# Reading an antibody interface on cytochrome P460

The target is cytochrome P460 from Myxococcota, with this sequence: MPVRRAALAGSVAVLLAACSNQHPESAEALWDELQAADYQAWARAPGYEARRPSATVHGDEVEIFINDVVVEALAGGPLGAWPDGSVVVKDGFEAGEPHIVVAMQKRGDAWFFAEYETSGEVVYSGDPHACTRCHDDGDDGILAFALPQ

The starting antibody Fv, numbered sequentially along each chain, is: VH: QVQLVQSGGGVVQPRRSLRLSCAASGFTFSDYAMHWVRQAPGKGLEWVAVIFWNSDTKYYADSVKGRFTVSRDNSKNTLYLQMNSLRAEDTSVYYCARYTPSYIGGTLLPGSLDTWGQGTLVTVSS VL: QPVLTQPPSASGSPGQRVTISCSGSSSNFGSTSVNWYQQLPGTAPKLLIYSNNNRPSGVPDRFSGSKSGTSASLAISGLQSEDEAVYYCAARDGSIPLAMVFGGGTKLTVL

Predicted complex (target, then binder):
């Protein structure tokens, strides 16, 4: 009797694709900005100074990079929200190989989310239920590290 | 009126330890990241360490990593540098400095070291 | 680790204009915020210019900063004998939060 496992990773990929690419031009522009900035040379998020295991849908290991806006926000006194222009980029790995790139950018009071294949092809963009739900538990949408308190 | 007053320097032998202090006044100390910068005799400025406002996050230059520890006590408005396993090349004047971010039109931008302590000399000699 | 390169020395007579250059080895130097520090003999450094071209309160307007995509400059007009000092440019490392990189310094002599 064959046991059918719906691969959870496969189900998650289908759900993310079903959330759609709501803002393809904006996601492509963000990718270009990240490449031009050489985001992989940015500072690493606190606690993510090296690649480390992840329990999220973004791969079995991750690297997390933060732009100067996030760095300045972390360094100063307490904040109620991440500043406009905050950018967090996660490189996801599967069995040691690059798998996915996930970016968040604070635009005013809201986060813009985008997911890319390593080629830069947009897999997802906008504010999907899946991405929003996971990040709603973070400090103003970021789960990997706390707002300064 | 913003002021940083340093203490704790001196002459020590190699592989020994020394702790520097930097007392802050005239501002809300716990709102600011703090730096240590050093200057070897006749040489330029070298960044040493930073500690964020709440002590949770600290970074070091490669030349001191694993030997130096920056810390702060926000209830005493004081920054510290614990220097272990001292070497001759650590001989320097050590400055503490306050990091102040730039705000332009409400936008948070990279800042500067806008207030410096008077410096304290650490001499490591055999 | 980025390197900031300054001429080791500069000179000028009172009343003249002197410029001090700072160039970065990093490919993203054009997007870097550059600060300038003045160190008078026997004293701590003092912030002179921040965010490329801004003066803190109390710094005379004869000090000015500028930055192009490949270099930054500090200009001192109306040179005075008390301007004799070492001048350092500084920028963020970029990869280590808040880490600073300093140029080697330029010793300004007032003739």

All structures and effects described here are computed predictions, and none has been checked by experiment.

## 1. What do heavy-chain F52L and light-chain S95H do?

Result: The pair is predicted to strengthen binding, and this mutant becomes the parent sequence.

In CDR-L3, Ser95 only grazes the target. The larger histidine rests against target Ala41 and Arg44, hydrogen bonds to the Trp42 backbone and forms a backbone-to-backbone bond with Arg44. In CDR-H2, Leu52 keeps the phenylalanine's contact with target Leu74 but loses Ala75, as does neighbouring Trp53. Light-chain Ser27 also gains a hydrogen bond to target Asp38. The histidine looks the likelier source of the gain, though the two substitutions are not separated.

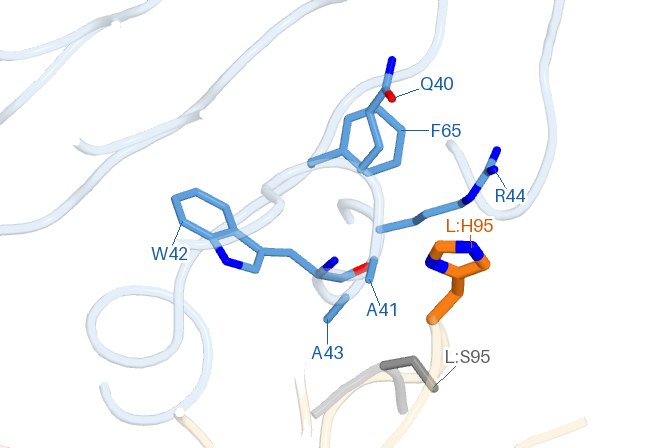
Light-chain S95H beside target Ala41, Trp42 and Arg44, with the old side chain in gray, the new one in orange and target residues in blue. Each close-up shows one of several predicted models, with close polar atoms joined by dashes; the text follows the consensus of the predictions, so the two can differ.

## 2. How do heavy-chain W53Y and light-chain H95S fare?

Result: Predicted binding is much weaker, so the parent sequence stays.

In the parent, Trp53 of CDR-H2 lies along target Gly76, Gly77 and Pro78 and hydrogen bonds to the Leu74 and Gly76 backbone. Tyrosine has a smaller ring and lacks the indole NH, while serine at 95 removes the ring that meets target residues 41 to 44. The mutant cannot be placed reliably on the target, so either loss could be responsible.

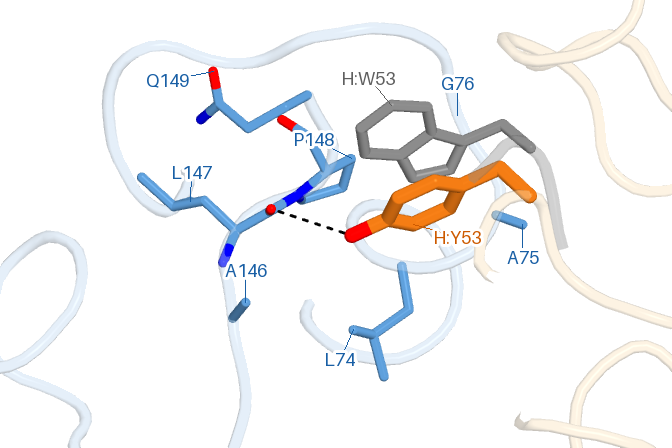
Heavy-chain W53Y near target Leu74, Gly76, Pro148 and Gln149.

## 3. What happens with heavy-chain Y59V and light-chain I96L?

Result: This mutant is predicted to weaken binding sharply and is set aside.

Tyr59 in CDR-H2 reaches target Glu49, probably too far for a short valine. Ile96 in CDR-L3 only brushes target Ala43, but moving its branch point could alter the loop beside His95. Without a dependable model of this complex, both explanations remain guesses.

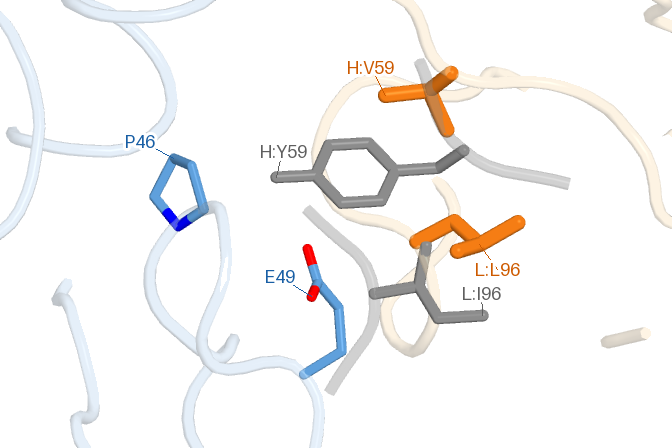
Heavy-chain Y59V and light-chain I96L, with target Pro46 and Glu49.

## 4. Where do heavy-chain D31L and light-chain H95D lead?

Result: They bring a large predicted loss of binding, and neither is kept.

Asp31 in CDR-H1 bonds to target Gly77 through its backbone, which leucine could in principle do too. Aspartate at 95 might seem a good partner for target Arg44, but the histidine works through ring contact and backbone hydrogen bonds, and an aspartate side chain normally cannot donate one. That may be the cost, though the mutant's position on the target is too uncertain to tell.

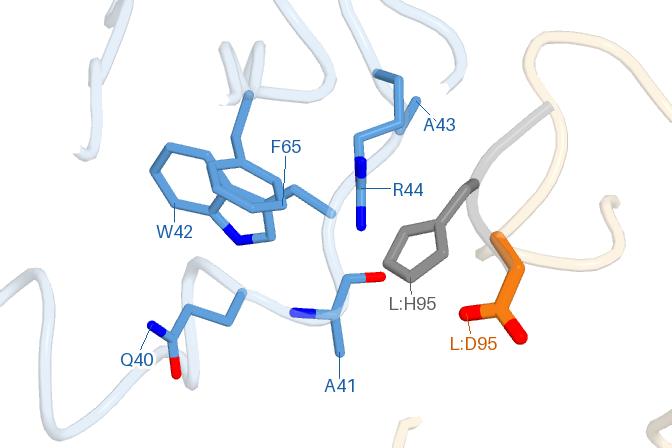
Light-chain H95D beside target Ala41, Trp42 and Arg44.

## 5. What about heavy-chain Y99R with light-chain G94W?

Result: Binding is predicted to weaken greatly, leaving the parent sequence in place.

Tyr99 in CDR-H3 hydrogen bonds to target Glu72 and touches Ala75, and arginine is a chemically reasonable partner for that glutamate. Gly94 in CDR-L3 skims target Ala41 to Ala43, where tryptophan might crowd the interface or distort the loop. No trustworthy docked structure emerges to distinguish the two.

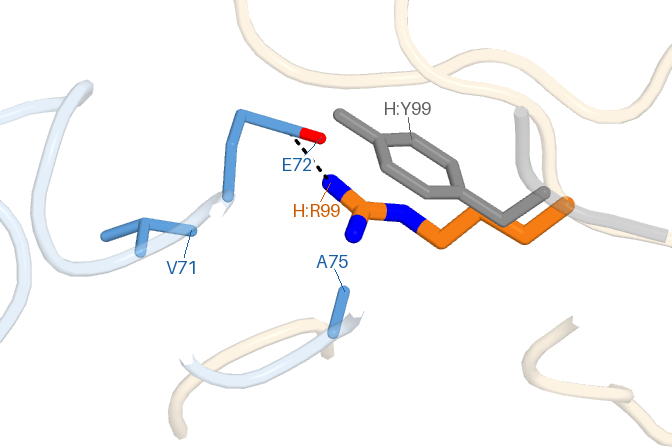
Heavy-chain Y99R near target Val71, Glu72 and Ala75.

## 6. What do heavy-chain S30H and L109Q change?

Result: Predicted binding is essentially unchanged, and the parent sequence is retained.

Position 30 in CDR-H1 has no lasting target contact as serine or histidine. Position 109 in CDR-H3 only grazes target Glu72 as leucine or glutamine. Light-chain Arg92 loses contact with target Val71, apparently at little cost. Both substituted sites seem peripheral, which would explain their tolerance.

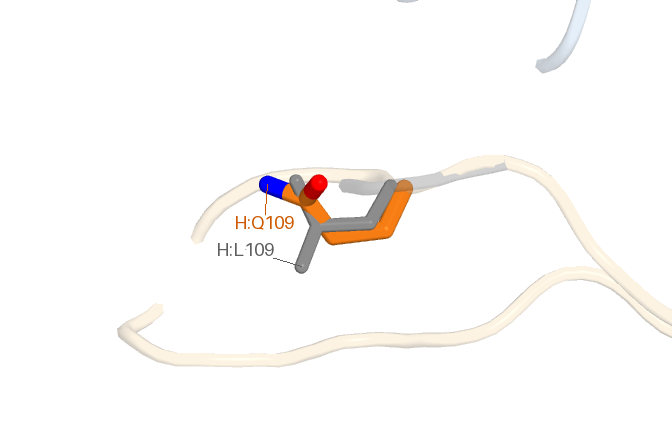
Heavy-chain L109Q, with no target residue close enough to be drawn.

## 7. How do heavy-chain Y99R and P110R work together?

Result: The model predicts stronger binding, and this mutant is the new parent sequence.

Both CDR-H3 positions face acidic residues on a target helix. Arg99 exchanges the tyrosine's hydrogen bond to Glu72 for a salt bridge. Where Pro110 simply rested on Asp68, Arg110 forms a salt bridge with it and also lies against Glu72. Heavy-chain Ser102 gains hydrogen bonds to Glu72 as well.

Matching charges plausibly explains the gain. Since Y99R also appears in mutant 5, that loss probably comes from G94W, unless Arg99 needs Arg110 beside it.

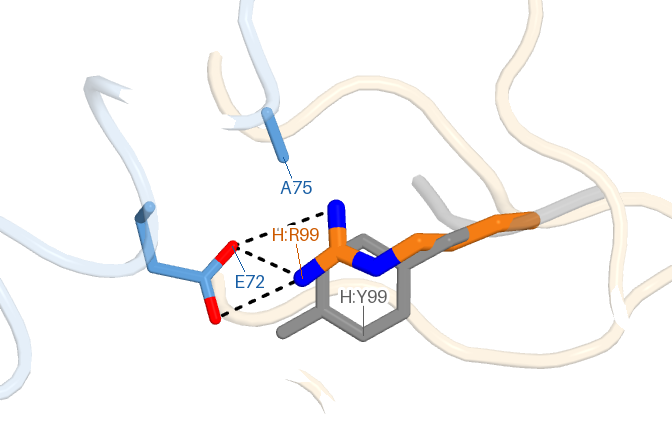
Heavy-chain Y99R with target Glu72 and Ala75.

## 8. What follows from heavy-chain L108S and light-chain P97L?

Result: A steep drop in predicted binding follows, and the pair is discarded.

Leu108 in CDR-H3 covers target Val69 and Glu72, and Pro97 in CDR-L3 sits against target Ala43. Serine gives up nonpolar surface, while leucine removes the proline ring that restrains the backbone. Either could matter, and the modelled complex is too uncertain to say which.

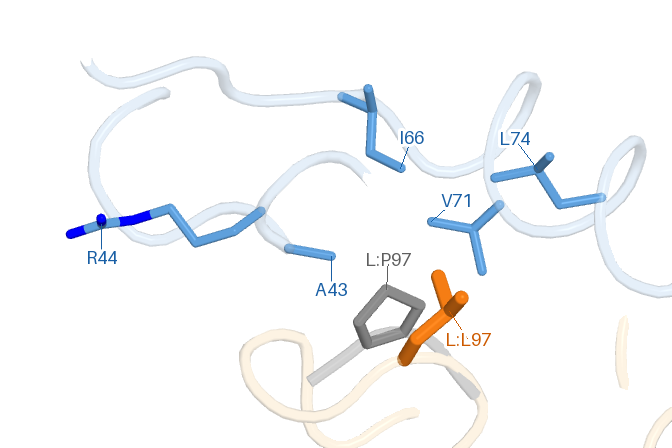
Light-chain P97L near target Ala43, Arg44 and Val71.

## 9. What is the effect of heavy-chain Y103F and light-chain P97G?

Result: These substitutions are predicted to weaken binding severely and are not carried forward.

Tyr103 in CDR-H3 has only a glancing contact with target Pro83, and phenylalanine removes just its hydroxyl. Glycine at 97 removes the ring that meets target Ala43 and makes the backbone more flexible. Again there is no reliable placement. With both a larger and a smaller replacement appearing in large losses, proline's shape may be important, although neither is tested alone.

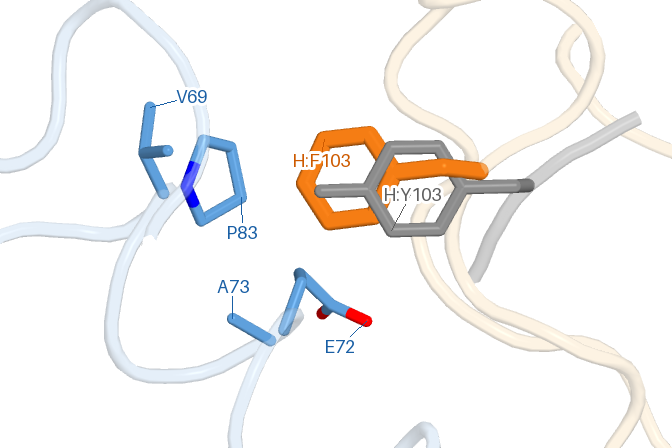
Heavy-chain Y103F near target Glu72, Ala73 and Pro83.

## 10. What do light-chain G94Y and L98W do to the complex?

Result: The mutant is predicted to bind far more weakly, so the parent sequence stands.

In CDR-L3, Leu98 contacts target Val71 and Ala75. Tryptophan keeps both, adds Pro46, Ile66 and Leu74, and hydrogen bonds to the Val71 backbone. Tyr94 engages the target no more than glycine does. Elsewhere, some contacts form and others vanish, including light-chain Ser27's bond to target Asp38 and heavy-chain Arg110's contact with Glu72.

The contacts alone do not explain so large a loss. The added bulk may shift the antibody out of its preferred fit.

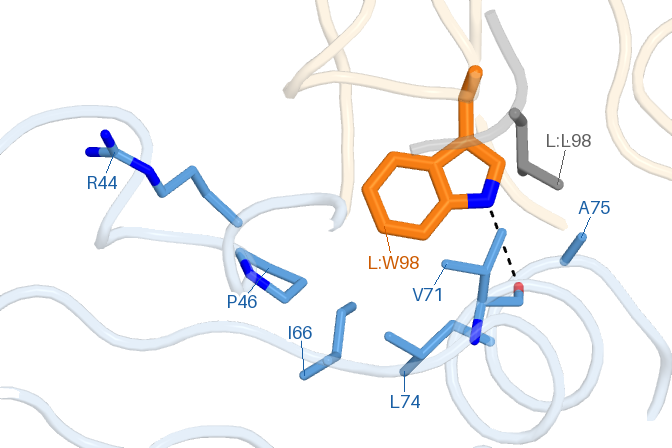
Light-chain L98W among target Pro46, Ile66, Val71, Leu74 and Ala75.

## 11. How does the design respond to heavy-chain Y59F and P101K?

Result: Predicted binding strengthens, and the mutant takes over as the parent sequence.

In CDR-H2, Tyr59 only brushes target Pro46, whereas phenylalanine settles against it, a natural pairing of nonpolar rings. Position 101 in CDR-H3 makes no steady target contact as proline or lysine. However, nearby Ile104 now meets target Glu72 and Ala73, so removing the proline may let the loop adjust. Heavy-chain Leu52 also regains target Leu74. Either substitution could account for the gain.

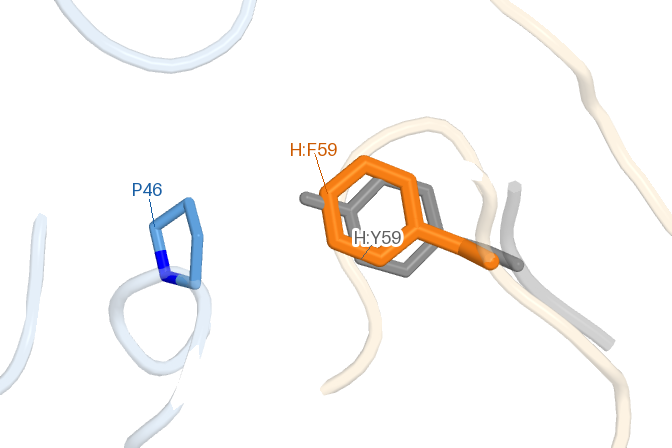
Heavy-chain Y59F beside target Pro46.

## 12. What happens with heavy-chain R110T and light-chain T32F?

Result: Binding is predicted to weaken markedly, and both substitutions are dropped.

Threonine is short and neutral, so position 110 loses its salt bridge to target Asp68 and only grazes Glu72. Heavy-chain Ile104 also comes away from target Glu72, Ala73 and Pro83. In CDR-L1, Phe32 loses the faint contact that threonine has with Asp68. The missing salt bridge is the more obvious suspect.

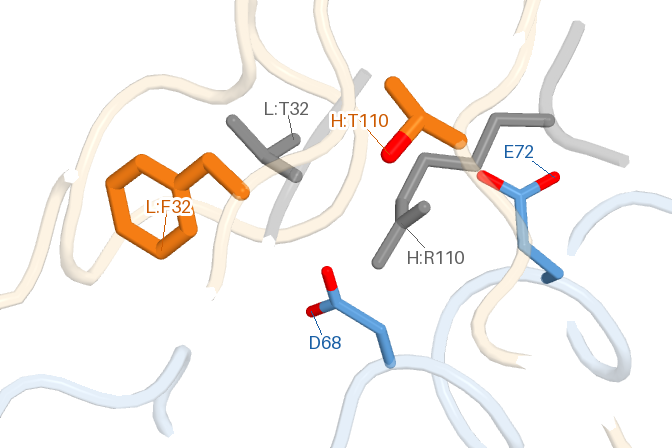
Heavy-chain R110T and light-chain T32F, with target Asp68 and Glu72.

## 13. How do heavy-chain F59Y and light-chain H95Q compare with the parent?

Result: The pair is predicted to weaken binding, and the parent sequence is kept.

Glutamine at 95 preserves the backbone bond with target Arg44 and adds hydrogen bonds to Arg44 and the Gln40 backbone, but gives up Ala41 and Trp42. Tyrosine at 59 loosens the contact with target Pro46, and heavy-chain Ile104 loses target Glu72 and Ala73. The new polar contacts apparently do not make up for the poorer packing.

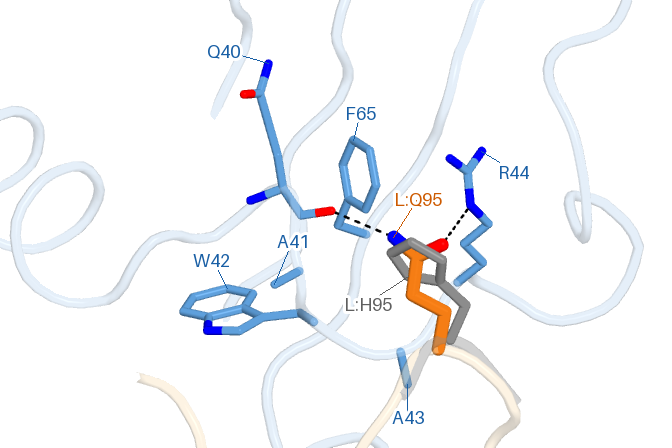
Light-chain H95Q near target Gln40, Ala41, Trp42 and Arg44.

## 14. What comes of heavy-chain R110K and light-chain S27G?

Result: The prediction is weaker binding, so neither substitution is adopted.

Lysine keeps the salt bridge to target Asp68 and the contact with Glu72, but lies less closely against Asp68 than arginine does. Glycine in CDR-L1 removes Ser27's hydrogen bond to target Asp38, and heavy-chain Ile104 again slips off Glu72 and Ala73. The loss is smaller than in mutant 12, consistent with positive charge helping at 110, although the accompanying substitutions differ.

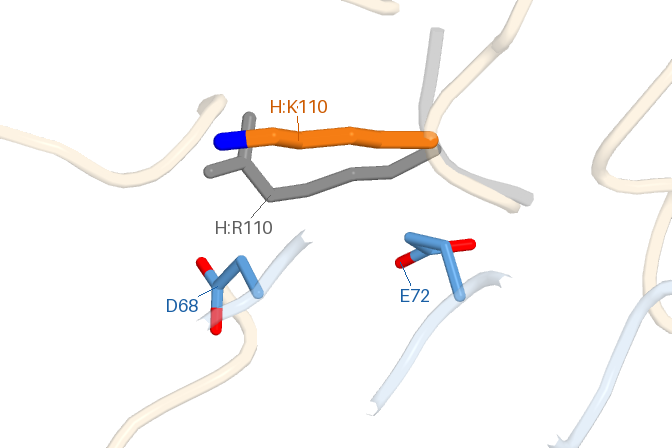
Heavy-chain R110K with target Asp68 and Glu72.

## 15. What do heavy-chain R110P and light-chain H95S do?

Result: Restoring these starting residues is predicted to weaken binding greatly, and the parent sequence remains.

Proline loses the salt bridge to target Asp68. Serine keeps the backbone bond with target Arg44 but loses the packing against Ala41 and Arg44 and the bond to Trp42. Heavy-chain Ile104 also leaves the target. Loosening separate parts of the interface at once probably explains the size of the drop.

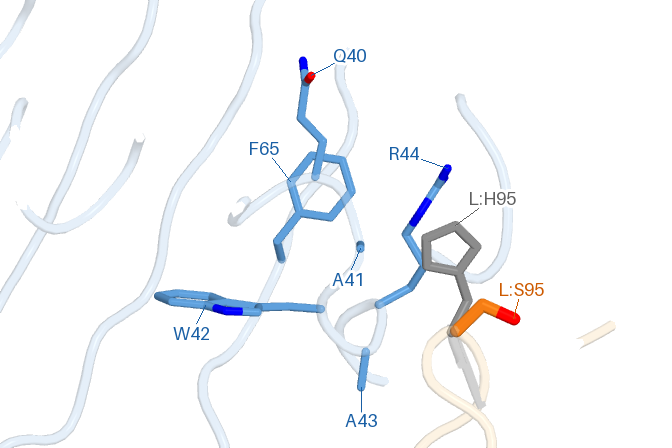
Light-chain H95S beside target Ala41, Trp42 and Arg44.

## 16. What about light-chain N28D and G94I?

Result: Predicted binding falls sharply, and the mutant is not kept.

Asn28 in CDR-L1 rests on target Ala41 and hydrogen bonds to its backbone. Aspartate lacks the amide donor and brings negative charge near target Asp38. Isoleucine at 94, like tryptophan and tyrosine before it, adds bulk where glycine skims the target. Both are plausible causes, but no dependable structure is available to confirm either.

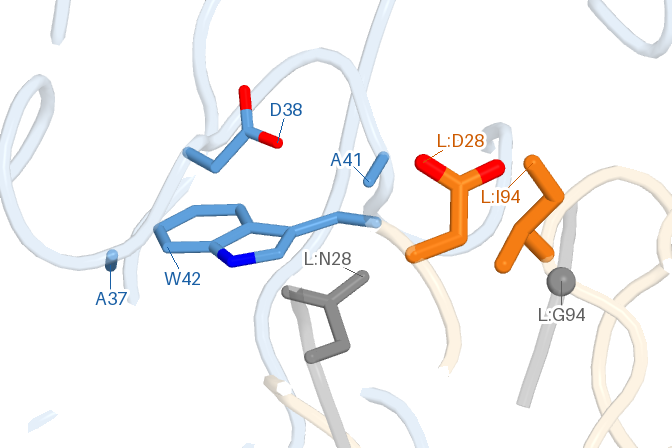
Light-chain G94I and N28D near target Ala37, Asp38, Ala41 and Trp42.

## The best design and what the target wants

Mutant 11 is the best design, with a confidently modelled interface and far stronger predicted binding than the start. It carries heavy-chain F52L, Y59F, Y99R, P101K and P110R, plus light-chain S95H.

Its sequence is: VH: QVQLVQSGGGVVQPRRSLRLSCAASGFTFSDYAMHWVRQAPGKGLEWVAVILWNSDTKFYADSVKGRFTVSRDNSKNTLYLQMNSLRAEDTSVYYCARRTKSYIGGTLLRGSLDTWGQGTLVTVSS VL: QPVLTQPPSASGSPGQRVTISCSGSSSNFGSTSVNWYQQLPGTAPKLLIYSNNNRPSGVPDRFSGSKSGTSASLAISGLQSEDEAVYYCAARDGHIPLAMVFGGGTKLTVL

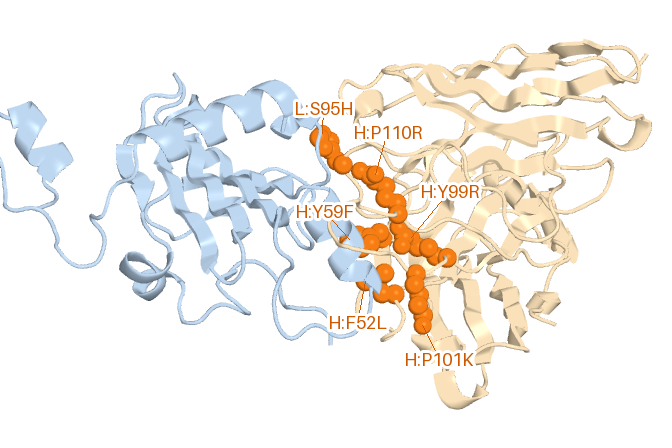
The whole final complex, with the target in pale blue, the antibody in pale orange and side chains that differ from the start as orange spheres.

The predictions favor positive charge facing target Asp68 and Glu72, supplied by heavy-chain Arg99 and Arg110 and light-chain Arg92, with a hydrogen bond from heavy-chain Ser102. Along target residues 38 to 44, they favor hydrogen-bonding side chains that also fit closely: light-chain Ser27, Asn28 and His95.

The remaining surface suits nonpolar groups. Heavy-chain Leu52 covers target Leu74 and Ala75, Trp53 meets Gly77, Pro78 and the C-terminal residues, Phe59 meets Pro46, and Ile104 and Leu108 lie along the acidic helix. Light-chain Pro97 and Leu98 sit against target Val71.

The predictions disfavor adding bulk at light-chain Gly94, replacing light-chain His95 or Pro97, and removing the charge at heavy-chain 110. Because every substitution is tested in a pair, these preferences are inferred from recurring patterns. They also caution against chasing extra contacts, since light-chain Trp98 touches more of the target in a mutant predicted to bind far more weakly.